Side-chain swaps in a minibinder against a transcriptional regulator

The starting design is a 65-residue helical minibinder modelled against a transcriptional regulator, or possibly one domain of it. All structures and outcomes here are computed, and none has been checked by experiment.

Target: MCVQSDIYTNKRNKKQKKRSKKKMKKETLKQLEIETKACKHYAERAREKAKEGNISAAIDLLDIAQTAKTCADRAHEELWKVTNGKLNDKEFKTFAEAETLNAAIQKAYQAIKAARK

Starting binder: PPPPPPPHLLLAIARLARHPGVSPEQVERAIEAVLKAAEDEEDEDAWERVLELIFEIEDEADRRQ

This is the structural model for those sequences.
């Protein structure tokens, strides 16, 4: 009788752990999408302001973009752990988009650097 | 206790408050949206809506310049 009780207990705990992991994946993916969107937006705005000669605005906007990238990097790492590197199509697209953030920030930084010269 | 808002949203709102094309009412609306999103842990899309509101305010302000 104890064996059957232990089996049922283990099965229920495994099901609860699986549901919690699924919820965590969904929340982390949504976070990564939002932070990636914010980072790209502000990096592009910073680049635009730098090209217009508004260096003060460009620096402010780049700071926001870098802050969003830090949040995105954390969510990216968490999602990689939760998925164990096995991505579905939606997760793969989100990861691919997130991989462009460093380039976006570098373009904005270079635009600011060029405008200061 | 509710989690703190994403720091980049707080920076974005602070920038709005300094923008001459942004009214005090628009800043208040963004702050209210942040507070509401922080309270509602069940609303998955709340932070995205806050971000979109901030973008809309920025776009309106840029058009006024």

The binder lays two helices against a helical site. On helix 1, P7, H8 and L11 pack around target T67, H8 hydrogen-bonds to target E35, R15 sits near target L61 and R45, and R18 pairs with target D60. On helix 3, L51 and F55 pack along the target's K37 to Y42 stretch, while acidic side chains pair with target K30, K37 and R45.

Swaps always refer to the binder. Each variant is built on, and compared with, the best design so far, called the reference.

Q: What does R15W/E52D, one swap on each contacting helix, do to the starting design?

A: Predicted binding is greatly improved. R15 holds a positive charge near target R45, whereas W15 packs on target D60, L61 and I64. Binder A12 also gains contact with target Y42 and I64. D52 keeps the salt bridge to target K37, so less repulsion and more packing at 15 is the likelier cause, though the swaps are not separated. Both enter the reference.

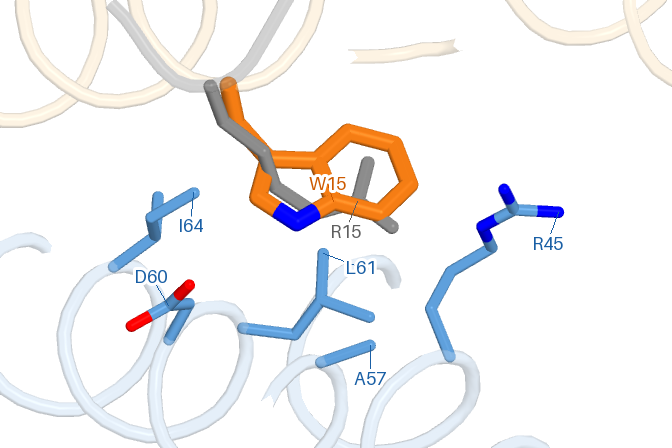
R15W beside target R45, D60, L61 and I64, with the old side chain gray, the new one orange and target residues blue. Dashes in these pictures mark polar contacts in a single prediction; a bond that most other predictions lack is treated as absent in the text.

Q: How does L11A/R18S/E48K fare?

A: It underperforms badly in silico. A11 only grazes target I64, where leucine packs on I64 and T67. S18 drops the salt bridge to target D60, and K48 trades bridges to target K30 and K37 for a like charge near K37. Any of these could contribute, and none is kept.

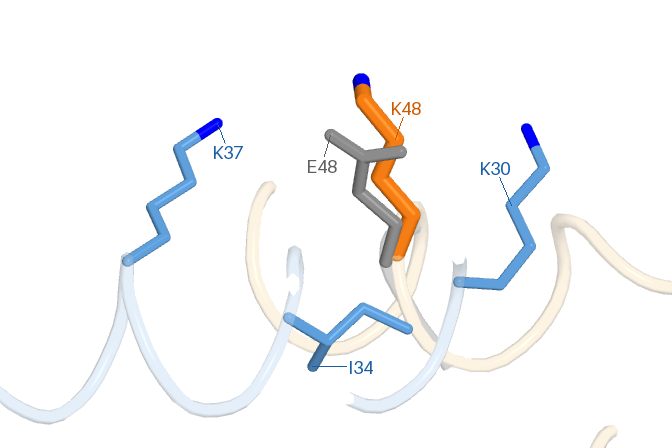
E48K with target K30, I34 and K37.

Q: What about L11F alone, on helix 1?

A: Computed binding goes down. F11 retains target T67 but loses I64, and neighboring P7 comes off T67. The rigid ring may fit here less comfortably than leucine, which stays.

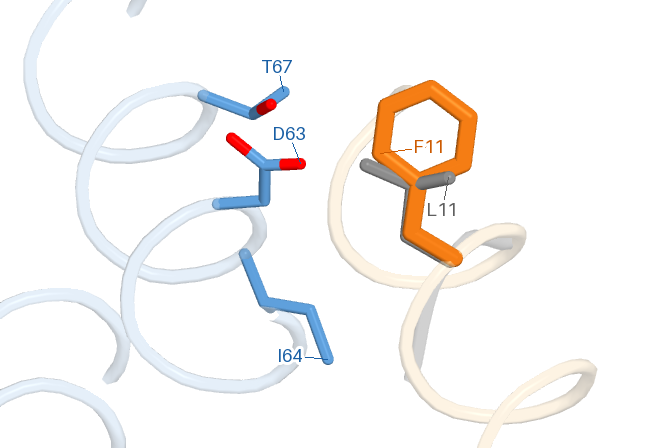
L11F with target D63, I64 and T67.

Q: What follows from P6S/E44P/F55I, which alters two loops and helix 3?

A: The modelled interface improves. S6 supplies a hydroxyl that proline lacks and hydrogen-bonds to target E35. P44 gives up a salt bridge to target K26. I55 packs only on target H41, where phenylalanine also reaches K37 and Y42, and binder D59 gains a bridge to target R45. No single swap can be credited, and all three are carried forward.

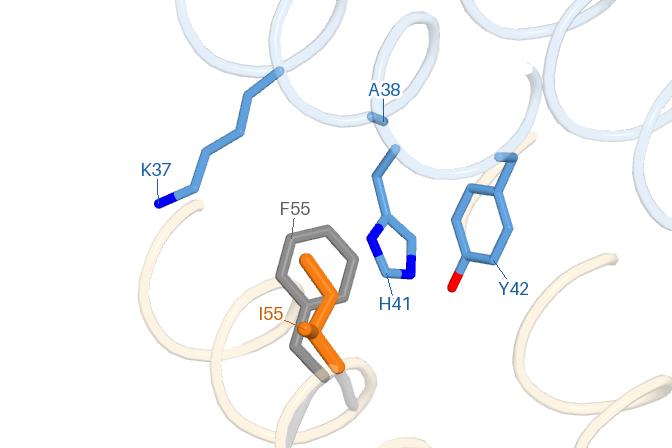
F55I with target K37, A38, H41 and Y42.

Q: How does S6P/H8V/W15Y, in and just before helix 1, compare?

A: Predicted binding is essentially unchanged. P6 and V8 lose both hydrogen bonds to target E35, though valine still packs on target A38 and A68. Y15 adds target A57 to the contacts tryptophan makes. Losses and gains may be cancelling, and the reference stands.

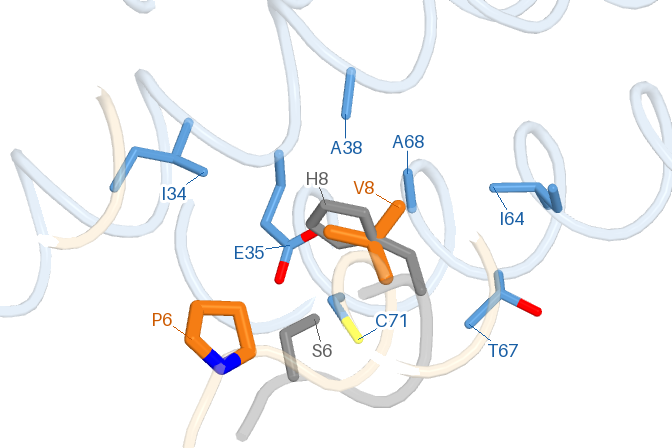
H8V and S6P with target E35, A38, T67 and A68.

Q: What happens with W15K/P44E?

A: The modelled interface deteriorates sharply, so both swaps are dropped. K15 forms a salt bridge with target D60 but loses L61, and binder A12 leaves target Y42. E44 restores the bridge to target K26. Two added ion pairs apparently cannot replace the ring's nonpolar surface, although the loop swap may share responsibility.

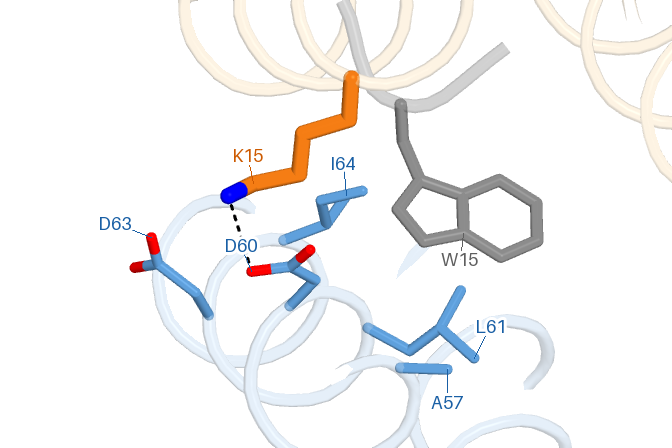
W15K with target D60, L61 and I64.

Q: What is the effect of W47Q on helix 3?

A: It is predicted to weaken binding severely and is discarded. W47 scarcely reaches target I34, while Q47 does pack on it, and the only loss is binder A12's contact with target I64. These contacts hardly explain the result. The tryptophan may instead support the binder's own fold.

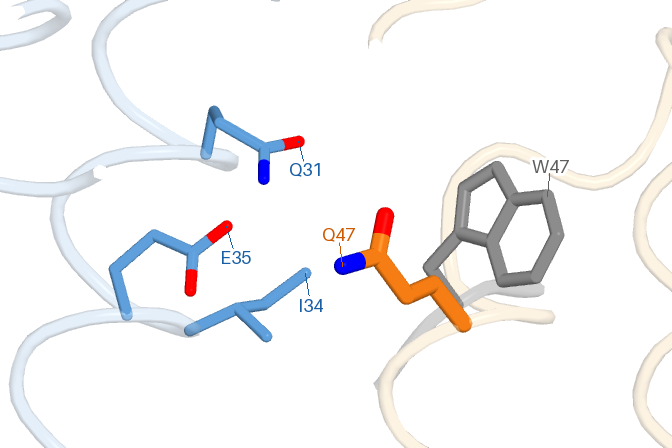
W47Q with target Q31, I34 and E35.

Q: And H8K, near the start of helix 1?

A: Computed binding goes down steeply. Lysine makes a salt bridge with target E35 and still packs on A38 and A68, but it loses T67, and binder A12 loses target I64. This partly nonpolar spot may prefer a compact side chain, such as histidine or the earlier valine, to a long charged one. H8 remains.

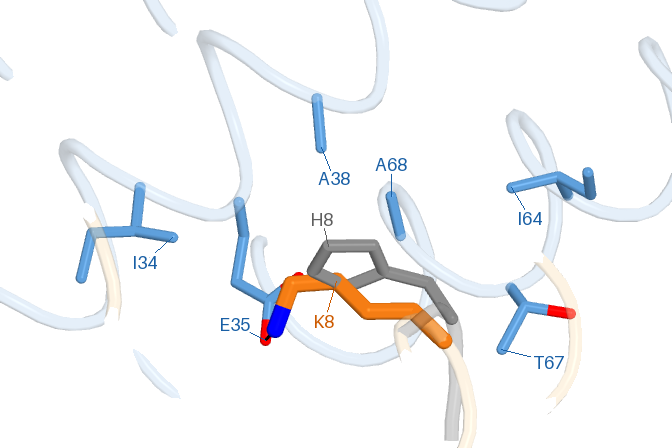
H8K with target E35, A38, T67 and A68.

Q: What does W15Y do by itself?

A: It outperforms the reference in silico and replaces it. Y15 keeps target D60, L61 and I64 and adds A57, so the smaller ring seems to fit this patch better. In hindsight, S6P/H8V probably offset this benefit when the three swaps came together.

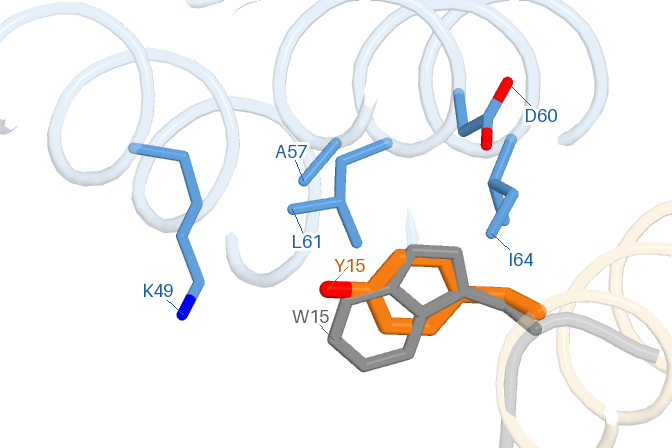
W15Y with target A57, D60, L61 and I64.

Q: How does H8R/E48Q/I55S, spread over both helices, turn out?

A: Predicted binding is drastically reduced. The model cannot place the binder reliably, so new contacts cannot be read. The swaps remove histidine from beside target E35, the negative charge facing target K30 and K37, and the nonpolar group on target H41. Their shares are unknown, and none is adopted.

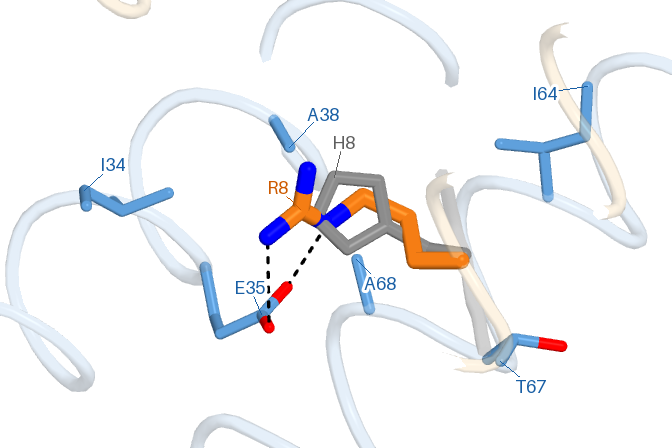
H8R with target E35, A38, T67 and A68.

Q: What comes of E58V, late in helix 3?

A: It is predicted to weaken binding. E58 hydrogen-bonds to target H41 and Y42, while V58 makes no lasting contact. Nearby contacts rearrange, with binder H8 leaving target A38 and binder A12 leaving target Y42. Valine's branched shape, poorly suited to helices, may contribute. E58 is retained.

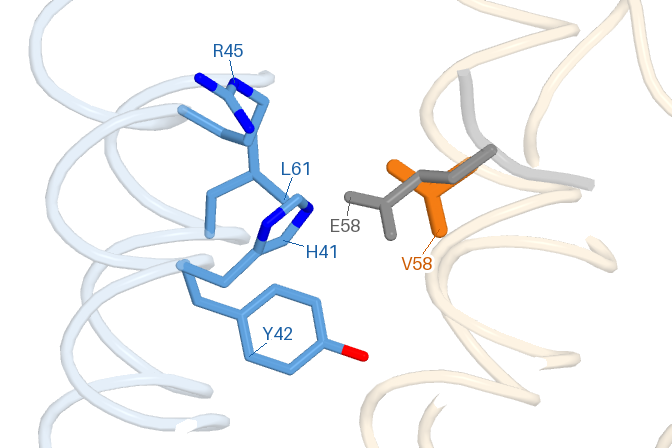
E58V with target H41, Y42 and R45.

Q: How does E48K behave on its own?

A: It underperforms in silico. K48 still packs on target I34, but both salt bridges, to target K30 and K37, disappear, and a positive charge now lies near K37. This lysine-rich patch appears to favor an acid, and the glutamate stays.

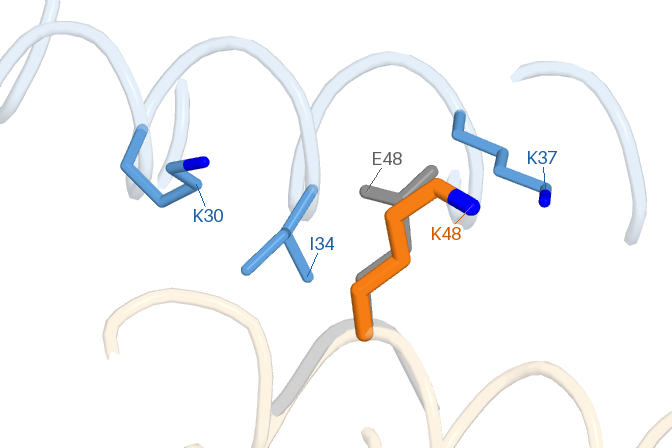
E48K with target K30, I34 and K37.

Q: What about R18H/P44K, on helix 1 and in the loop before helix 3?

A: The modelled interface deteriorates. K44 goes well beyond proline's faint touch, packing on target E27, K30 and Q31 and hydrogen-bonding to Q31. H18, however, loses the salt bridge to target D60. That bridge may matter more than the loop contacts, but neither swap is isolated and neither is kept.

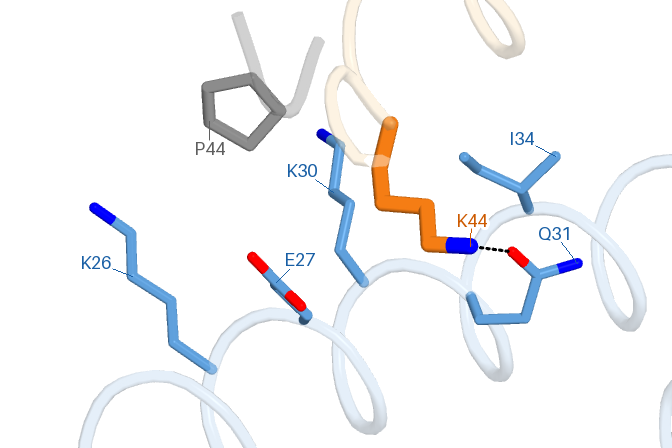
P44K with target E27, K30 and Q31.

Q: What does L11Y do?

A: Computed binding holds about level, and leucine stays. Y11 touches only target T67, whereas L11 now packs on target D63, I64 and T67. Phenylalanine has that same lone contact yet fares worse against an earlier reference, so the contacts do not explain the difference.

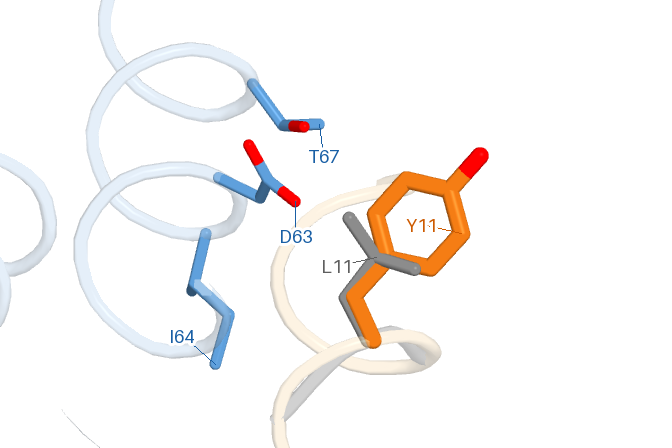
L11Y with target D63, I64 and T67.

Q: How does L51S/I55F, a turn apart on helix 3, compare?

A: It performs much like the reference in silico and is not adopted. S51 gives up leucine's packing on target K37 and A38, while F55 spreads from target H41 onto K37, A38 and Y42. The ring may cover what leucine vacates, even as binder E48 loses its bridge to target K37.

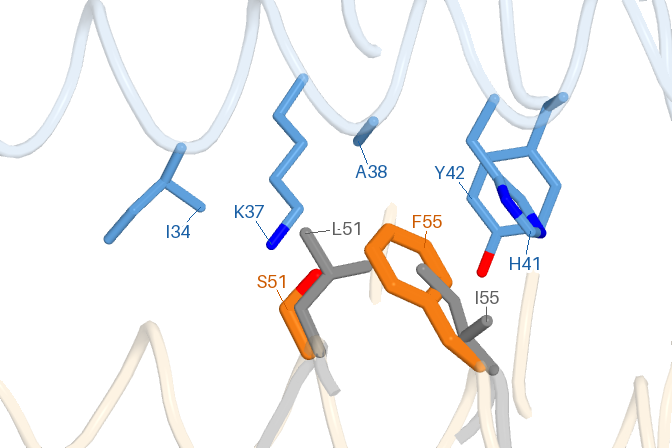
I55F and L51S with target K37, A38, H41 and Y42.

Q: And I55F/I57M, on the same helix?

A: The modelled interface is neither clearly better nor worse, so the reference holds. F55 again adds target K37 and Y42, with no evident benefit, and position 57 has no lasting target contact with either side chain. Position 55 seems to accept a ring or a branched hydrophobe.

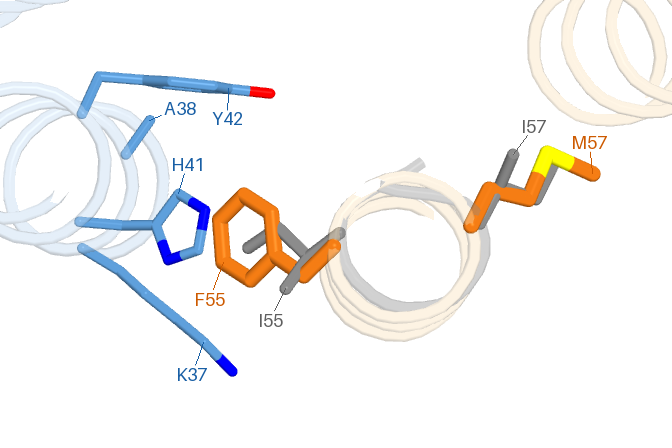
I55F and I57M with target K37, H41 and Y42.

Q: What is the effect of D59N, toward the end of helix 3?

A: Predicted binding is about unchanged. The salt bridge to target R45 becomes a hydrogen bond, suggesting that a neutral polar partner suffices here. D59 stays.

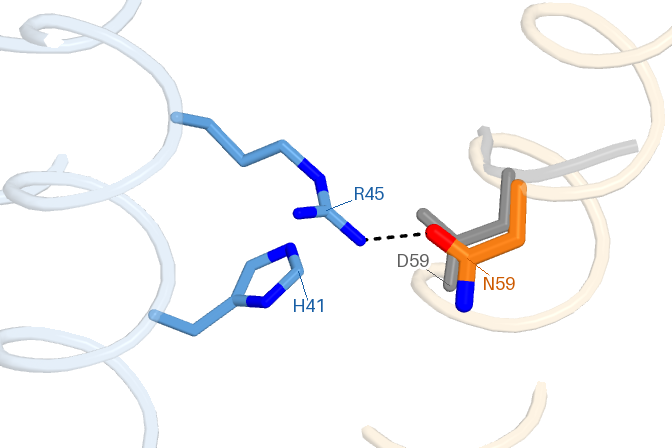
D59N with target H41 and R45.

Q: What happens with D45Q/E48P/I55R, all on helix 3?

A: Computed binding goes down heavily. Q45 and P48 lose their salt bridges to target K30, and P48 also loses target K37 and I34. R55 packs on and hydrogen-bonds to target H41, but binder L51 leaves target K37 and A38. Lost charge pairing and a helix-distorting proline are plausible causes, and all three swaps are dropped.

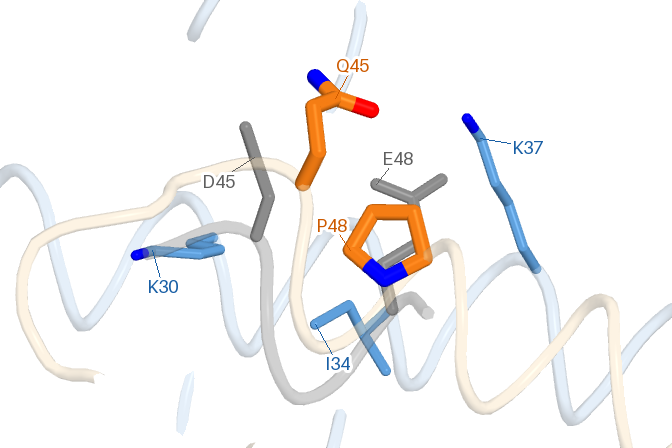
E48P and D45Q with target K30, I34 and K37.

Q: What does E58A do?

A: Predicted binding barely moves, and the reference is kept. Like valine, alanine loses the hydrogen bonds to target H41 and Y42. Those bonds therefore look dispensable, and valine's penalty more likely reflects its shape, since alanine sits easily in a helix.

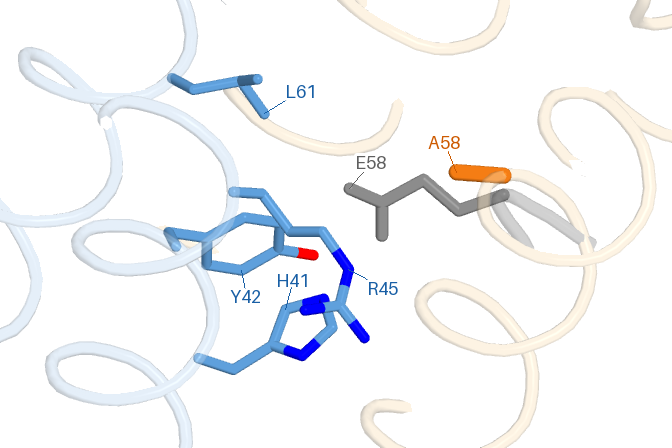
E58A with target H41, Y42 and R45.

The best design overall is the W15Y variant, which differs from the start by P6S/R15Y/E44P/E52D/F55I. It far outperforms the starting design in silico, and its interface is modelled with confidence.

Final binder: PPPPPSPHLLLAIAYLARHPGVSPEQVERAIEAVLKAAEDEEDPDAWERVLDLIIEIEDEADRRQ

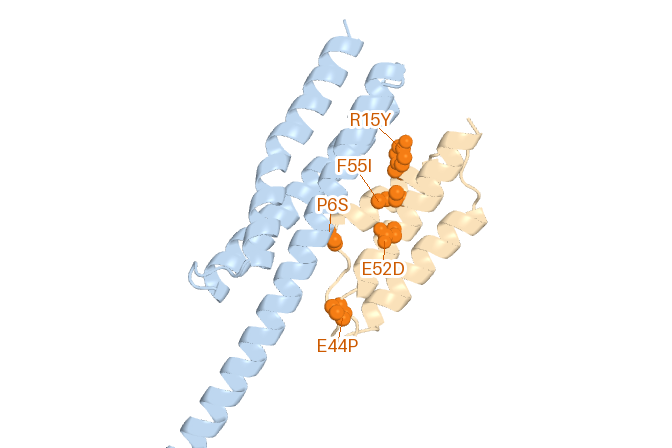
The final complex, with the target pale blue, the binder pale orange and side chains that differ from the start as orange spheres.

On helix 1, the predictions favor an aromatic at 15, tyrosine over tryptophan, covering target A57, D60, L61 and I64. They favor a compact residue at 8, with histidine able to hydrogen-bond to target E35, and leucine or tyrosine at 11 against target T67. S6 and R18 pair with target E35 and D60, though neither is tested alone.

On helix 3, they favor an acid at 48 facing target K30 and K37, flanked in the final design by D45 and D52. W47 is worth keeping despite its minimal target contact. Position 55 takes isoleucine or phenylalanine against target H41, while 58 tolerates alanine and 59 asparagine.

The predictions argue against long positive side chains at 8, 15 and 48, phenylalanine at 11, glutamine at 47 and valine at 58. In these models, a new salt bridge is a poor trade when it costs packing around target L61, I64 and T67.